# Reading a Predicted Interface: A Minibinder Against a GIY-YIG Nuclease Family Protein

The target is a bacterial GIY-YIG nuclease family protein.

Target sequence: MYFVYILYSDKCNKYYIGQTESLTRRVEEHNQGKGGLFTSACIPWKLVYHESFESRQEAIKREREVKGKKSRKYIEYLIQSRSTERL

Starting binder sequence: GNGESEEEEYDREKRRLFRDVRRLVREELKNRPLSKRYLEKIIHDVSEFLWAQILSAEYAVEEVREYLAQ

Both the complexes and the verdicts on binding given here come from a structure prediction model; no assay has tested any of them.

## Three helices against the target

The starting design is the first parent. One variant carries two substitutions, K41R on the binder's helix 2 and E63D on its helix 3. Both keep the charge of the side chain. What happens to binding?

Prediction: The variant is predicted to bind far worse, and the parent stays as it is. In the parent, binder K41 packs against target L37, while binder E63 forms a salt bridge with target K14 and also touches target F38. With both substitutions, the model finds no placement it can trust. Aspartate is shorter than glutamate, so it may reach K14 less well, but the pair cannot show which substitution does the harm.

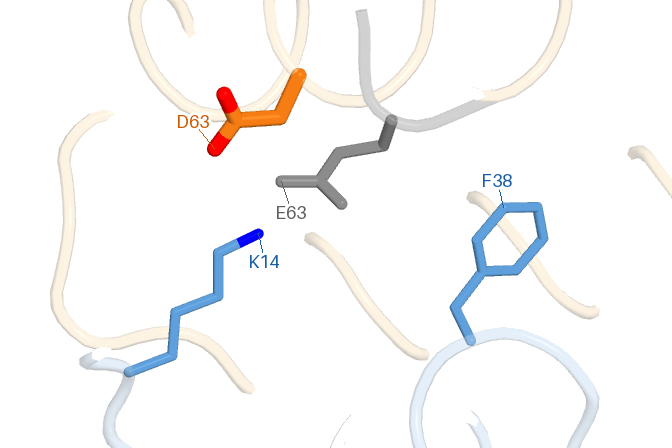
Close-up of E63D laid onto the earlier design's pose, with the old side chain gray, the new one orange, and target residues K14 and F38 blue. Here and below, any dashes link polar atoms that lie close in one sampled model; the description keeps to bonds found in a majority of the models.

The next variant changes two residues on the binder's helix 2, F49L and A52I. One swaps an aromatic side chain for an aliphatic one, and the other enlarges a small residue. Does the complex gain or lose?

Prediction: These substitutions are predicted to destabilize the complex severely, so neither is kept. Binder F49 packs among target K14, F38, T39, C42 and W45. Binder A52 rests on target Y16 and shares a backbone-to-backbone hydrogen bond with target I17. The variant has no dependable pose in which to look for these contacts. Lost aromatic surface at 49 and added bulk at 52 are both plausible causes, and this trial does not separate them.

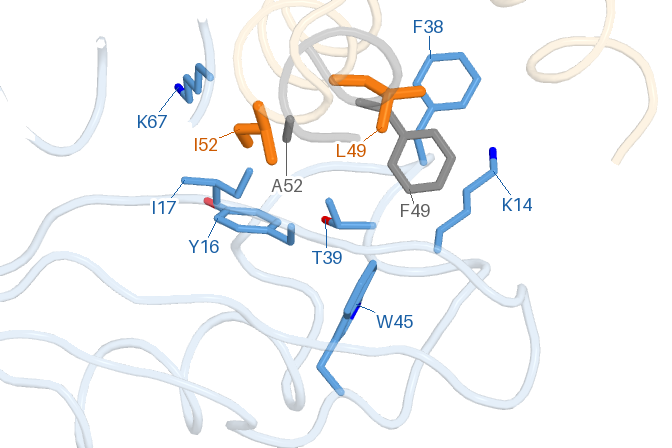
Close-up of F49L and A52I, with target residues K14, Y16, I17, F38, T39, W45 and K67 drawn.

On the binder's helix 1, a variant combines Y10W with E13D. The first exchanges one aromatic residue for a larger one; the second shortens an acid. How does it compare with the parent?

Prediction: It is predicted to bind far worse, and the parent is unchanged. Binder Y10 packs on target R64, whereas binder E13 has no lasting contact with the target. The variant's position on the target cannot be predicted reliably. Tryptophan's extra size may be hard to fit beside R64, though E13D could also play a part.

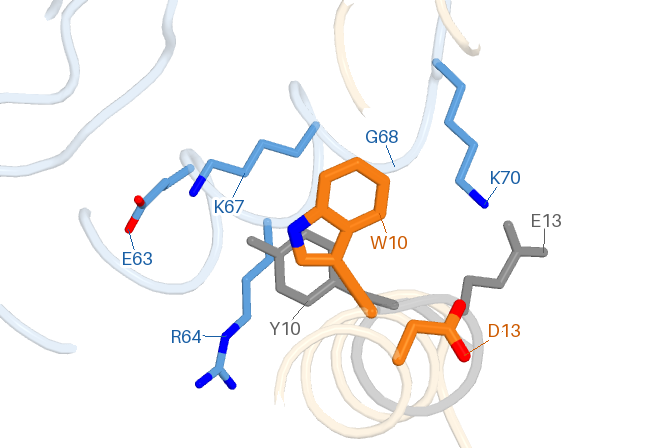
Close-up of Y10W and E13D, with target residues E63, R64, K67, G68 and K70 drawn.

A single substitution now returns to helix 2 of the binder: A52V. It adds a modest amount of nonpolar bulk. Is there room for it?

Prediction: Apparently not, since A52V alone is predicted to bind far worse and is dropped. Binder A52 lies against target Y16 and exchanges a backbone hydrogen bond with target I17; for V52, the model offers no trustworthy arrangement. The likely reason is size: a larger side chain may prevent the close approach that alanine allows.

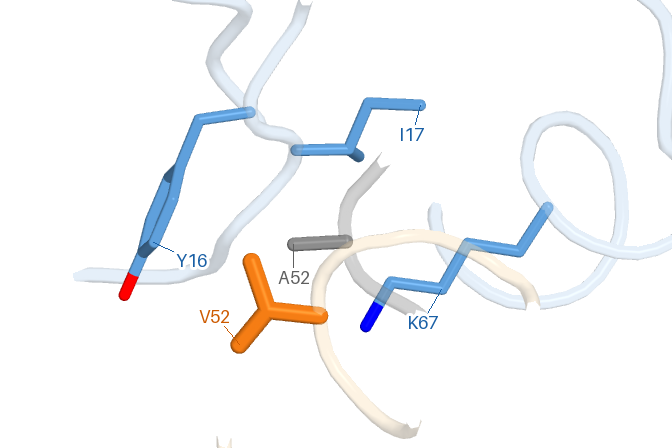
Close-up of A52V, with target residues Y16, I17 and K67 drawn.

Another variant joins Q53A, near the end of the binder's helix 2, to Y67N on helix 3. Both new side chains are smaller, and Y67N also removes an aromatic ring. What follows?

Prediction: The pair is predicted to destabilize the complex by a wide margin, and the parent remains in place. Binder Q53 packs on target K14, and binder Y67 covers target L37 and F38. Neither contact can be traced in the variant, whose pose is uncertain. Polar asparagine probably suits the nonpolar L37 and F38 less well than an aromatic ring does, but Q53A may share the blame.

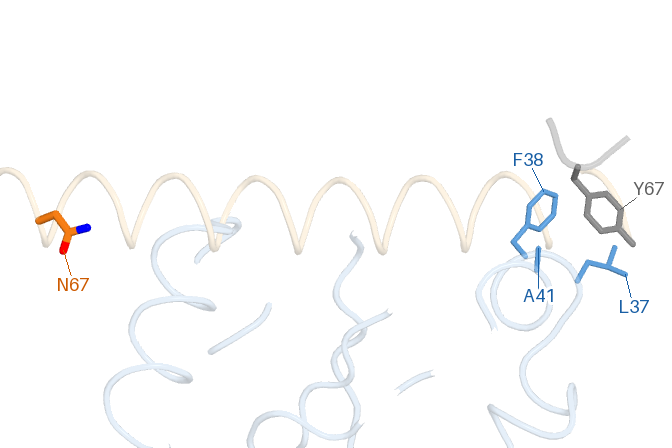
Close-up of Y67N laid onto the earlier design's pose, with target residues L37, F38 and A41 drawn.

## The later part of helix 2 and the loop beyond

W51 is on the binder's helix 2, next to A52. The variant W51N replaces a large aromatic side chain with a small polar one. Does binding improve or suffer?

Prediction: It is predicted to bind far better, so W51N is carried forward in a new parent. Binder W51 makes only marginal contact with target K67. In the variant, the backbone of N51 hydrogen-bonds to K67, binder Y10 gains a hydrogen bond to the same lysine, and binder E6 packs on target K61. Because the N51 bond comes from the backbone, the side chain's benefit is probably indirect: less bulk may let the helices settle closer.

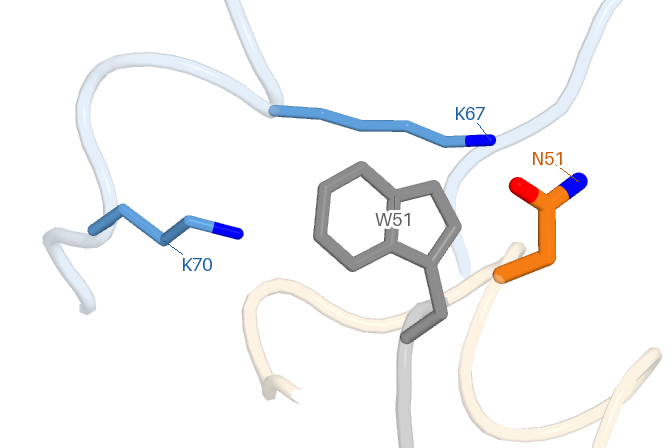
Close-up of W51N, with target residues K67 and K70 drawn.

With N51 in place, the next variant pairs V46A on the binder's helix 2 with Y67F on helix 3. One trims a nonpolar side chain, and the other removes a hydroxyl group. Which way does binding go?

Prediction: The two substitutions together are predicted to stabilize the complex, and both join the parent. A46 still packs on target F38, as V46 does. F67 keeps its contacts with target L37 and F38, although Y67's contact with target A41 is no longer seen. The contact list alone does not explain a gain. Phenylalanine's less polar ring may suit this nonpolar patch better, but the credit cannot be divided between the two.

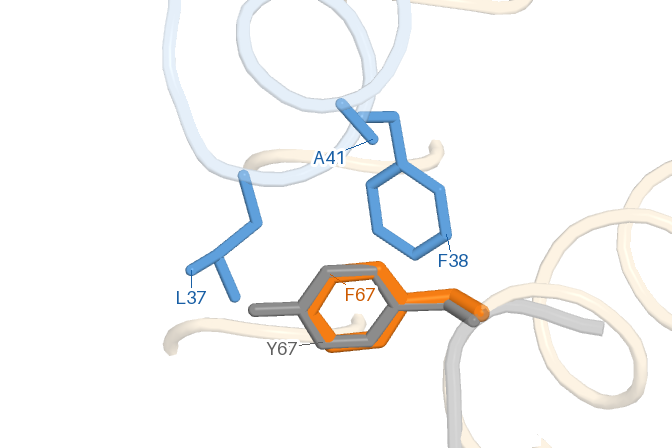
Close-up of Y67F, with target residues L37, F38 and A41 drawn.

Position 52 on the binder's helix 2 comes up again, this time as A52E, which adds both length and negative charge. Can the interface accommodate it?

Prediction: The variant is predicted to bind far worse, and A52 is retained. Surprisingly, E52 keeps the packing on target Y16 and the backbone-to-backbone hydrogen bond with target I17. The losses lie elsewhere: binder Y10 leaves target E63, binder Q53 loses its side-chain hydrogen bond to the backbone of target Y15, and binder I54 leaves target K70. As with the other larger residues at 52, excess size is a reasonable explanation.

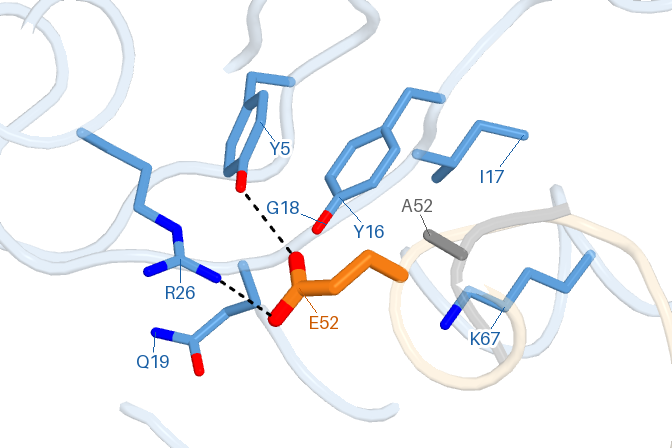
Close-up of A52E, with target residues Y5, Y16, I17, G18, Q19, R26 and K67 drawn.

Two quiet-looking changes come together in S5A, in the binder's N-terminal loop, and Q53N on helix 2. Asparagine has the same polar group as glutamine on a shorter chain. Is the variant equivalent to the parent?

Prediction: No, it is predicted to bind worse, and the parent stands. Binder S5 has only a faint contact with target Q57, which A5 lacks. N53 keeps the hydrogen bond to the backbone of target Y15 and adds packing on target K14, while binder F49 gains contact with target C42. Against this, binder E6 loses its salt bridge with target R64, and binder E7 loses both its salt bridge with target R56 and its packing on target I60. Lost charge pairing may explain the decline, but not which substitution starts it.

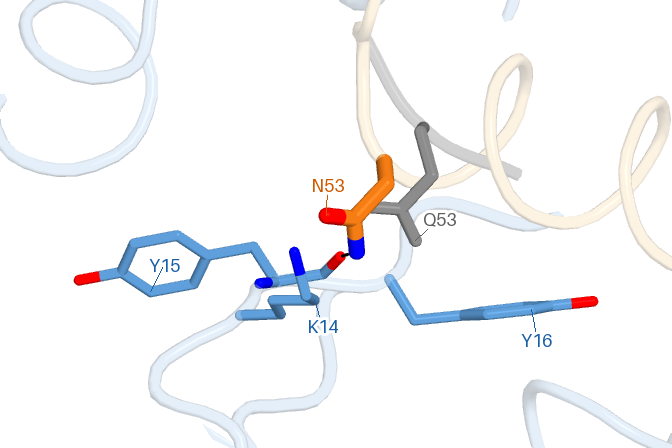
Close-up of Q53N, with target residues K14, Y15 and Y16 drawn.

A further variant brings K41R on the binder's helix 2 together with I54G in the loop that follows. The first keeps a positive charge; the second removes a whole nonpolar side chain. What is the verdict?

Prediction: The variant is predicted to bind better, and both substitutions enter the parent. R41 packs on target L37 just as K41 does. I54 touches target K70, S71, R72 and I75, but G54 barely reaches K67 and K70. Meanwhile binder F49 gains target Y16, binder F67 gains target A41, and the hydrogen bond from Q53 to the Y15 backbone disappears. An isoleucine among mostly polar or charged neighbors may contribute little, yet the pair leaves the source of the gain open.

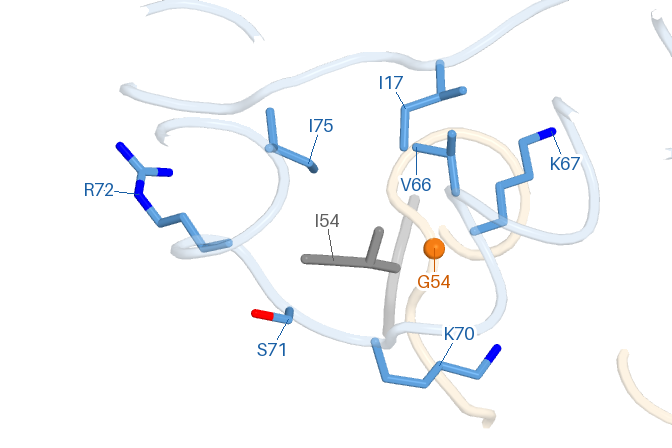
Close-up of I54G, with target residues I17, V66, K67, K70, S71, R72 and I75 drawn.

## Helix ends and the neighborhood of K14

Y38 is near the start of the binder's helix 2. Y38L replaces its aromatic ring with a smaller, fully nonpolar side chain. Does the complex notice?

Prediction: Hardly: the variant is predicted to bind about as well as the parent, and the substitution is not adopted. Y38 only grazes target L37, and L38 has no lasting contact at all. With so little at stake in the parent, a neutral result is what one would expect.

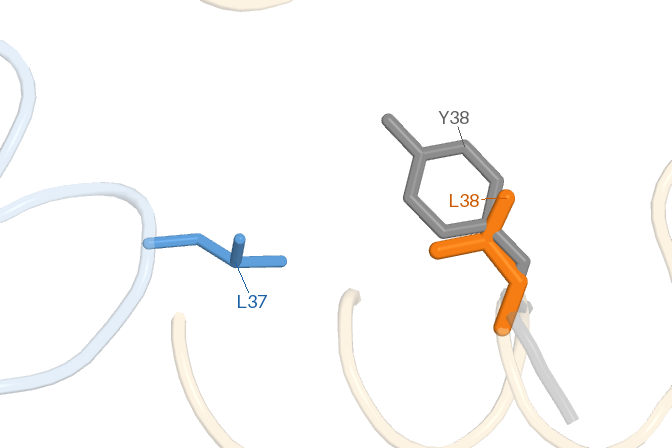
Close-up of Y38L, with target residue L37 drawn.

The next variant exchanges polar residues for nonpolar ones at two separate places: E6M on the binder's helix 1 and S56V in the loop after helix 2. How does binding respond?

Prediction: It is predicted to worsen greatly, so the parent keeps E6 and S56. Binder E6 packs on target K61 and forms a salt bridge with target R64; M6 merely brushes target S71. S56 has a slight contact with target K70 that V56 lacks. The whole pose shifts: binder E7 loses target R56 and I60, and E9 loses R64. New contacts from binder Y10 to target K70, and from V21 and L24 to target F38, do not make up for this. Losing the negative charge of E6 is a likely contributor, with S56V not excluded.

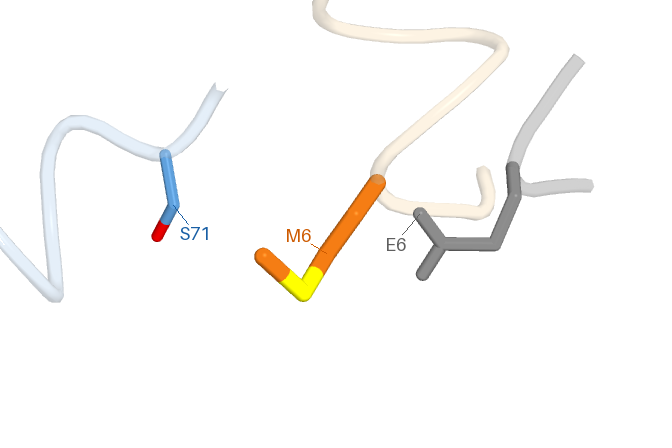
Close-up of E6M, with the old binder laid onto the new pose and target residue S71 drawn.

Two lysines are introduced in one variant, S5K in the binder's N-terminal loop and E63K on helix 3. Only the second reverses an existing charge. What is the effect?

Prediction: The variant is predicted to bind far worse, and the parent does not change. Binder E63 has a salt bridge with target K14, whereas K63 puts a second positive charge near it. S5's weak contact with target Q57 also goes. Binder E6 does pack on target R64, and the backbone of G54 hydrogen-bonds to target K70, but neither rescues the outcome. Repulsion between like charges is the natural suspicion, although S5K is present too.

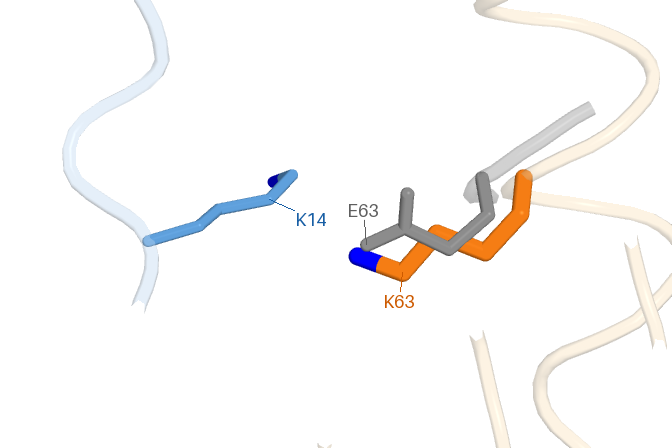
Close-up of E63K from the variant that also carries S5K, with target residue K14 drawn.

The next variant carries E63K alone, on the same parent. Does the result depend on the lysine at position 5?

Prediction: It does not seem to, because E63K by itself is predicted to destabilize the complex strongly. It too is set aside. Again K63 sits near target K14 where a salt bridge had been. Binder E66 also loses its salt bridge with K14, E9 its packing on target R64, and F49 its contact with target Y16; the G54 backbone bond to target K70 forms here as well. A positive side chain facing a lysine is a simple and consistent explanation.

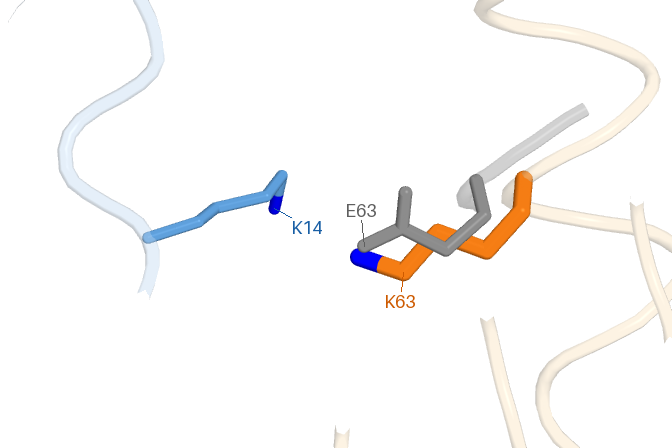
Close-up of E63K as a single substitution, with target residue K14 drawn.

## F49, D45 and the outer acids

F49 on the binder's helix 2 is now tested alone as F49Q, which trades an aromatic ring for a polar chain. Can glutamine take its place?

Prediction: The variant is predicted to bind far worse, and F49 stays. In the parent, this ring packs against target K14, Y16, F38, T39 and W45. For Q49 the model reaches no firm pose, so no replacement contacts can be read. Glutamine probably cannot supply the broad nonpolar surface that these neighbors, several of them aromatic, have in F49.

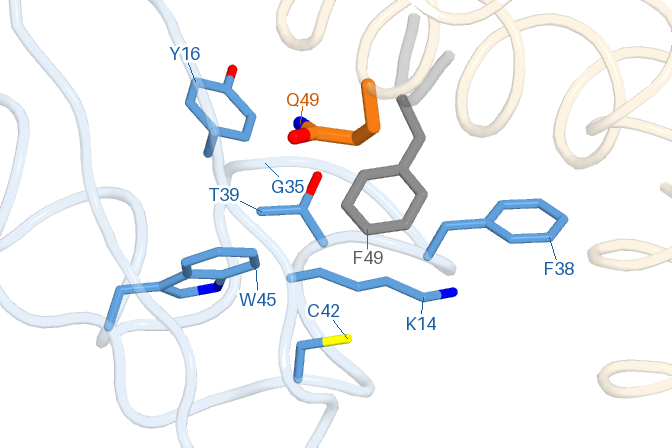
Close-up of F49Q laid onto the earlier design's pose, with target residues K14, Y16, G35, F38, T39, C42 and W45 drawn.

Two acids change together in E9R, on the binder's helix 1, and E66S, on helix 3. One reverses a charge and the other removes one. Does the complex suffer?

Prediction: The change is predicted to make little difference, and the parent keeps both acids. Binder E9 packs on target R64 and pairs with it in a salt bridge; R9 still packs there, despite the like charge. E66 has a salt bridge with target K14, which S66 cannot form. From these losses one would have expected a worse prediction, so the contacts do not explain the neutral result. Perhaps nearby acids, E6 for R64 and E63 for K14, provide enough negative charge.

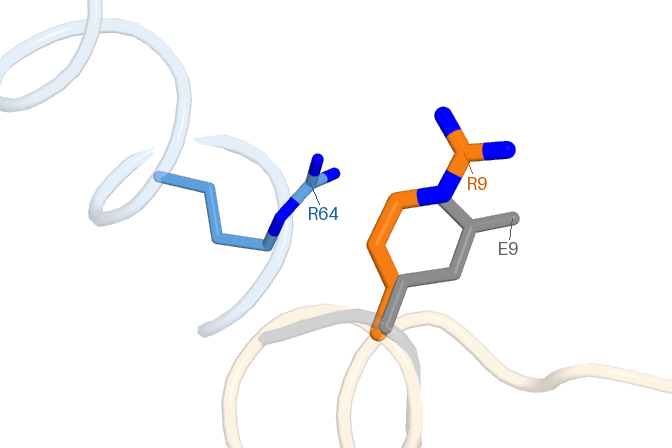
Close-up of E9R, with target residue R64 drawn.

On the binder's helix 2, a variant combines D45A with Q53L. Both replace a polar or charged side chain with a nonpolar one. Is that a favorable trade?

Prediction: It is predicted to bind worse, and neither substitution is kept. Binder D45 packs on target G36, L37 and F38, and its side chain hydrogen-bonds to the backbone of L37. A45 retains only the packing on L37 and F38. L53 packs on target K14, where Q53 has just fleeting contacts, but binder F49 loses target Y16 and E66 loses its salt bridge with K14. The missing hydrogen bond at 45 is a probable cost, though Q53L may add to it.

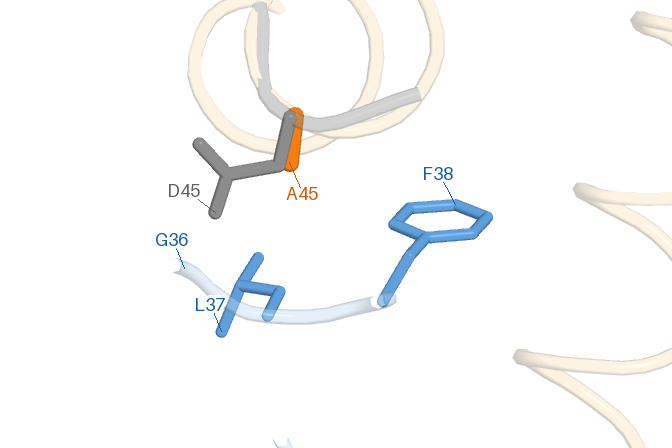
Close-up of D45A, with target residues G36, L37 and F38 drawn.

Another variant, S5G, removes the small side chain from position 5 in the binder's N-terminal loop. Does this position matter by itself?

Prediction: Seemingly not, as the variant is predicted to perform on a par with the parent, which therefore remains unchanged. S5 has only a slight contact with target Q57, and G5 has none that lasts. Losing so little gives no clear reason for a change in either direction.

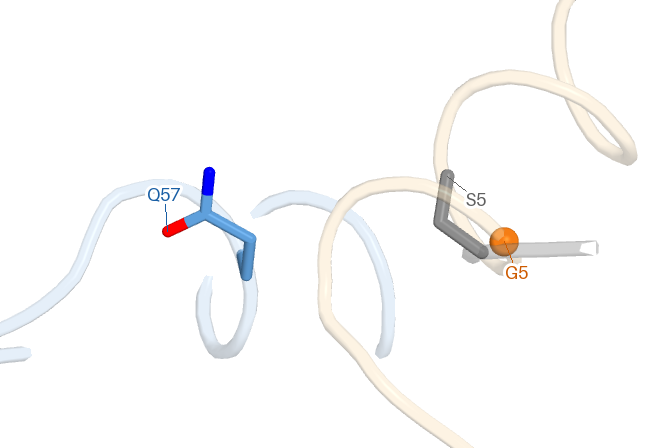
Close-up of S5G, with target residue Q57 drawn.

## What this target wants from a binder

The last parent is the best design overall. It carries W51N, V46A, Y67F, K41R and I54G, and is predicted to bind far better than the start.

Final binder sequence: GNGESEEEEYDREKRRLFRDVRRLVREELKNRPLSKRYLERIIHDASEFLNAQGLSAEYAVEEVREFLAQ

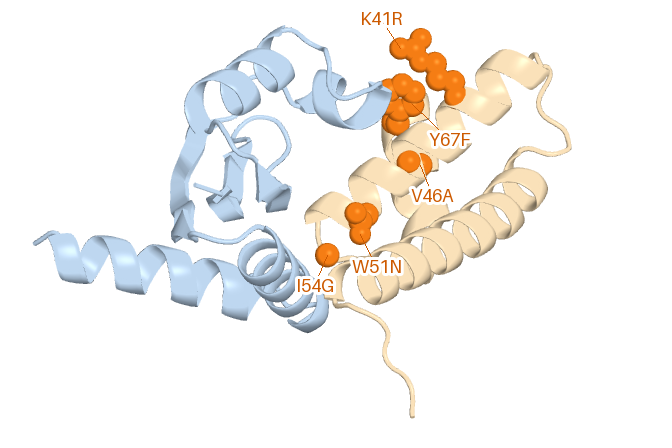
The whole final complex, with the target pale blue, the binder pale orange, and the side chains that differ from the start shown as orange spheres.

The predictions favor an aromatic residue at binder position 49, set among target K14, Y16, F38, T39 and W45. F49Q does far worse alone, and F49L does so alongside A52I. Position 52, against target Y16 and I17, favors alanine: valine and glutamate are each strongly disfavored alone, and isoleucine in a pair. Asparagine is preferred to bulky tryptophan at 51.

Near target K14, position 63 calls for an acid and should not be lysine. Glutamate looks safer than aspartate, but E63D is tested only with K41R. At 67, an aromatic ring suits target L37, F38 and A41; phenylalanine arrives with V46A, so its own share of the gain is unknown. D45 appears worth keeping for its bond to the L37 backbone, and Q53 fares best unchanged, yet every test of either includes a second substitution.

On helix 1, E6 and E7 offer negative charge to target K61, R64 and R56. Replacing E6 with methionine looks unwise, with S56V as a possible accomplice. By contrast, S5G and Y38L are tolerated singly, and E9R with E66S as a pair. Glycine at 54 is acceptable, and perhaps helpful, in the company of K41R.

In short, the predictions favor a well-placed aromatic core, a small residue at 52, and acids facing the target's basic side chains. They advise against extra bulk at 52, polar replacements for F49, and positive charge beside K14.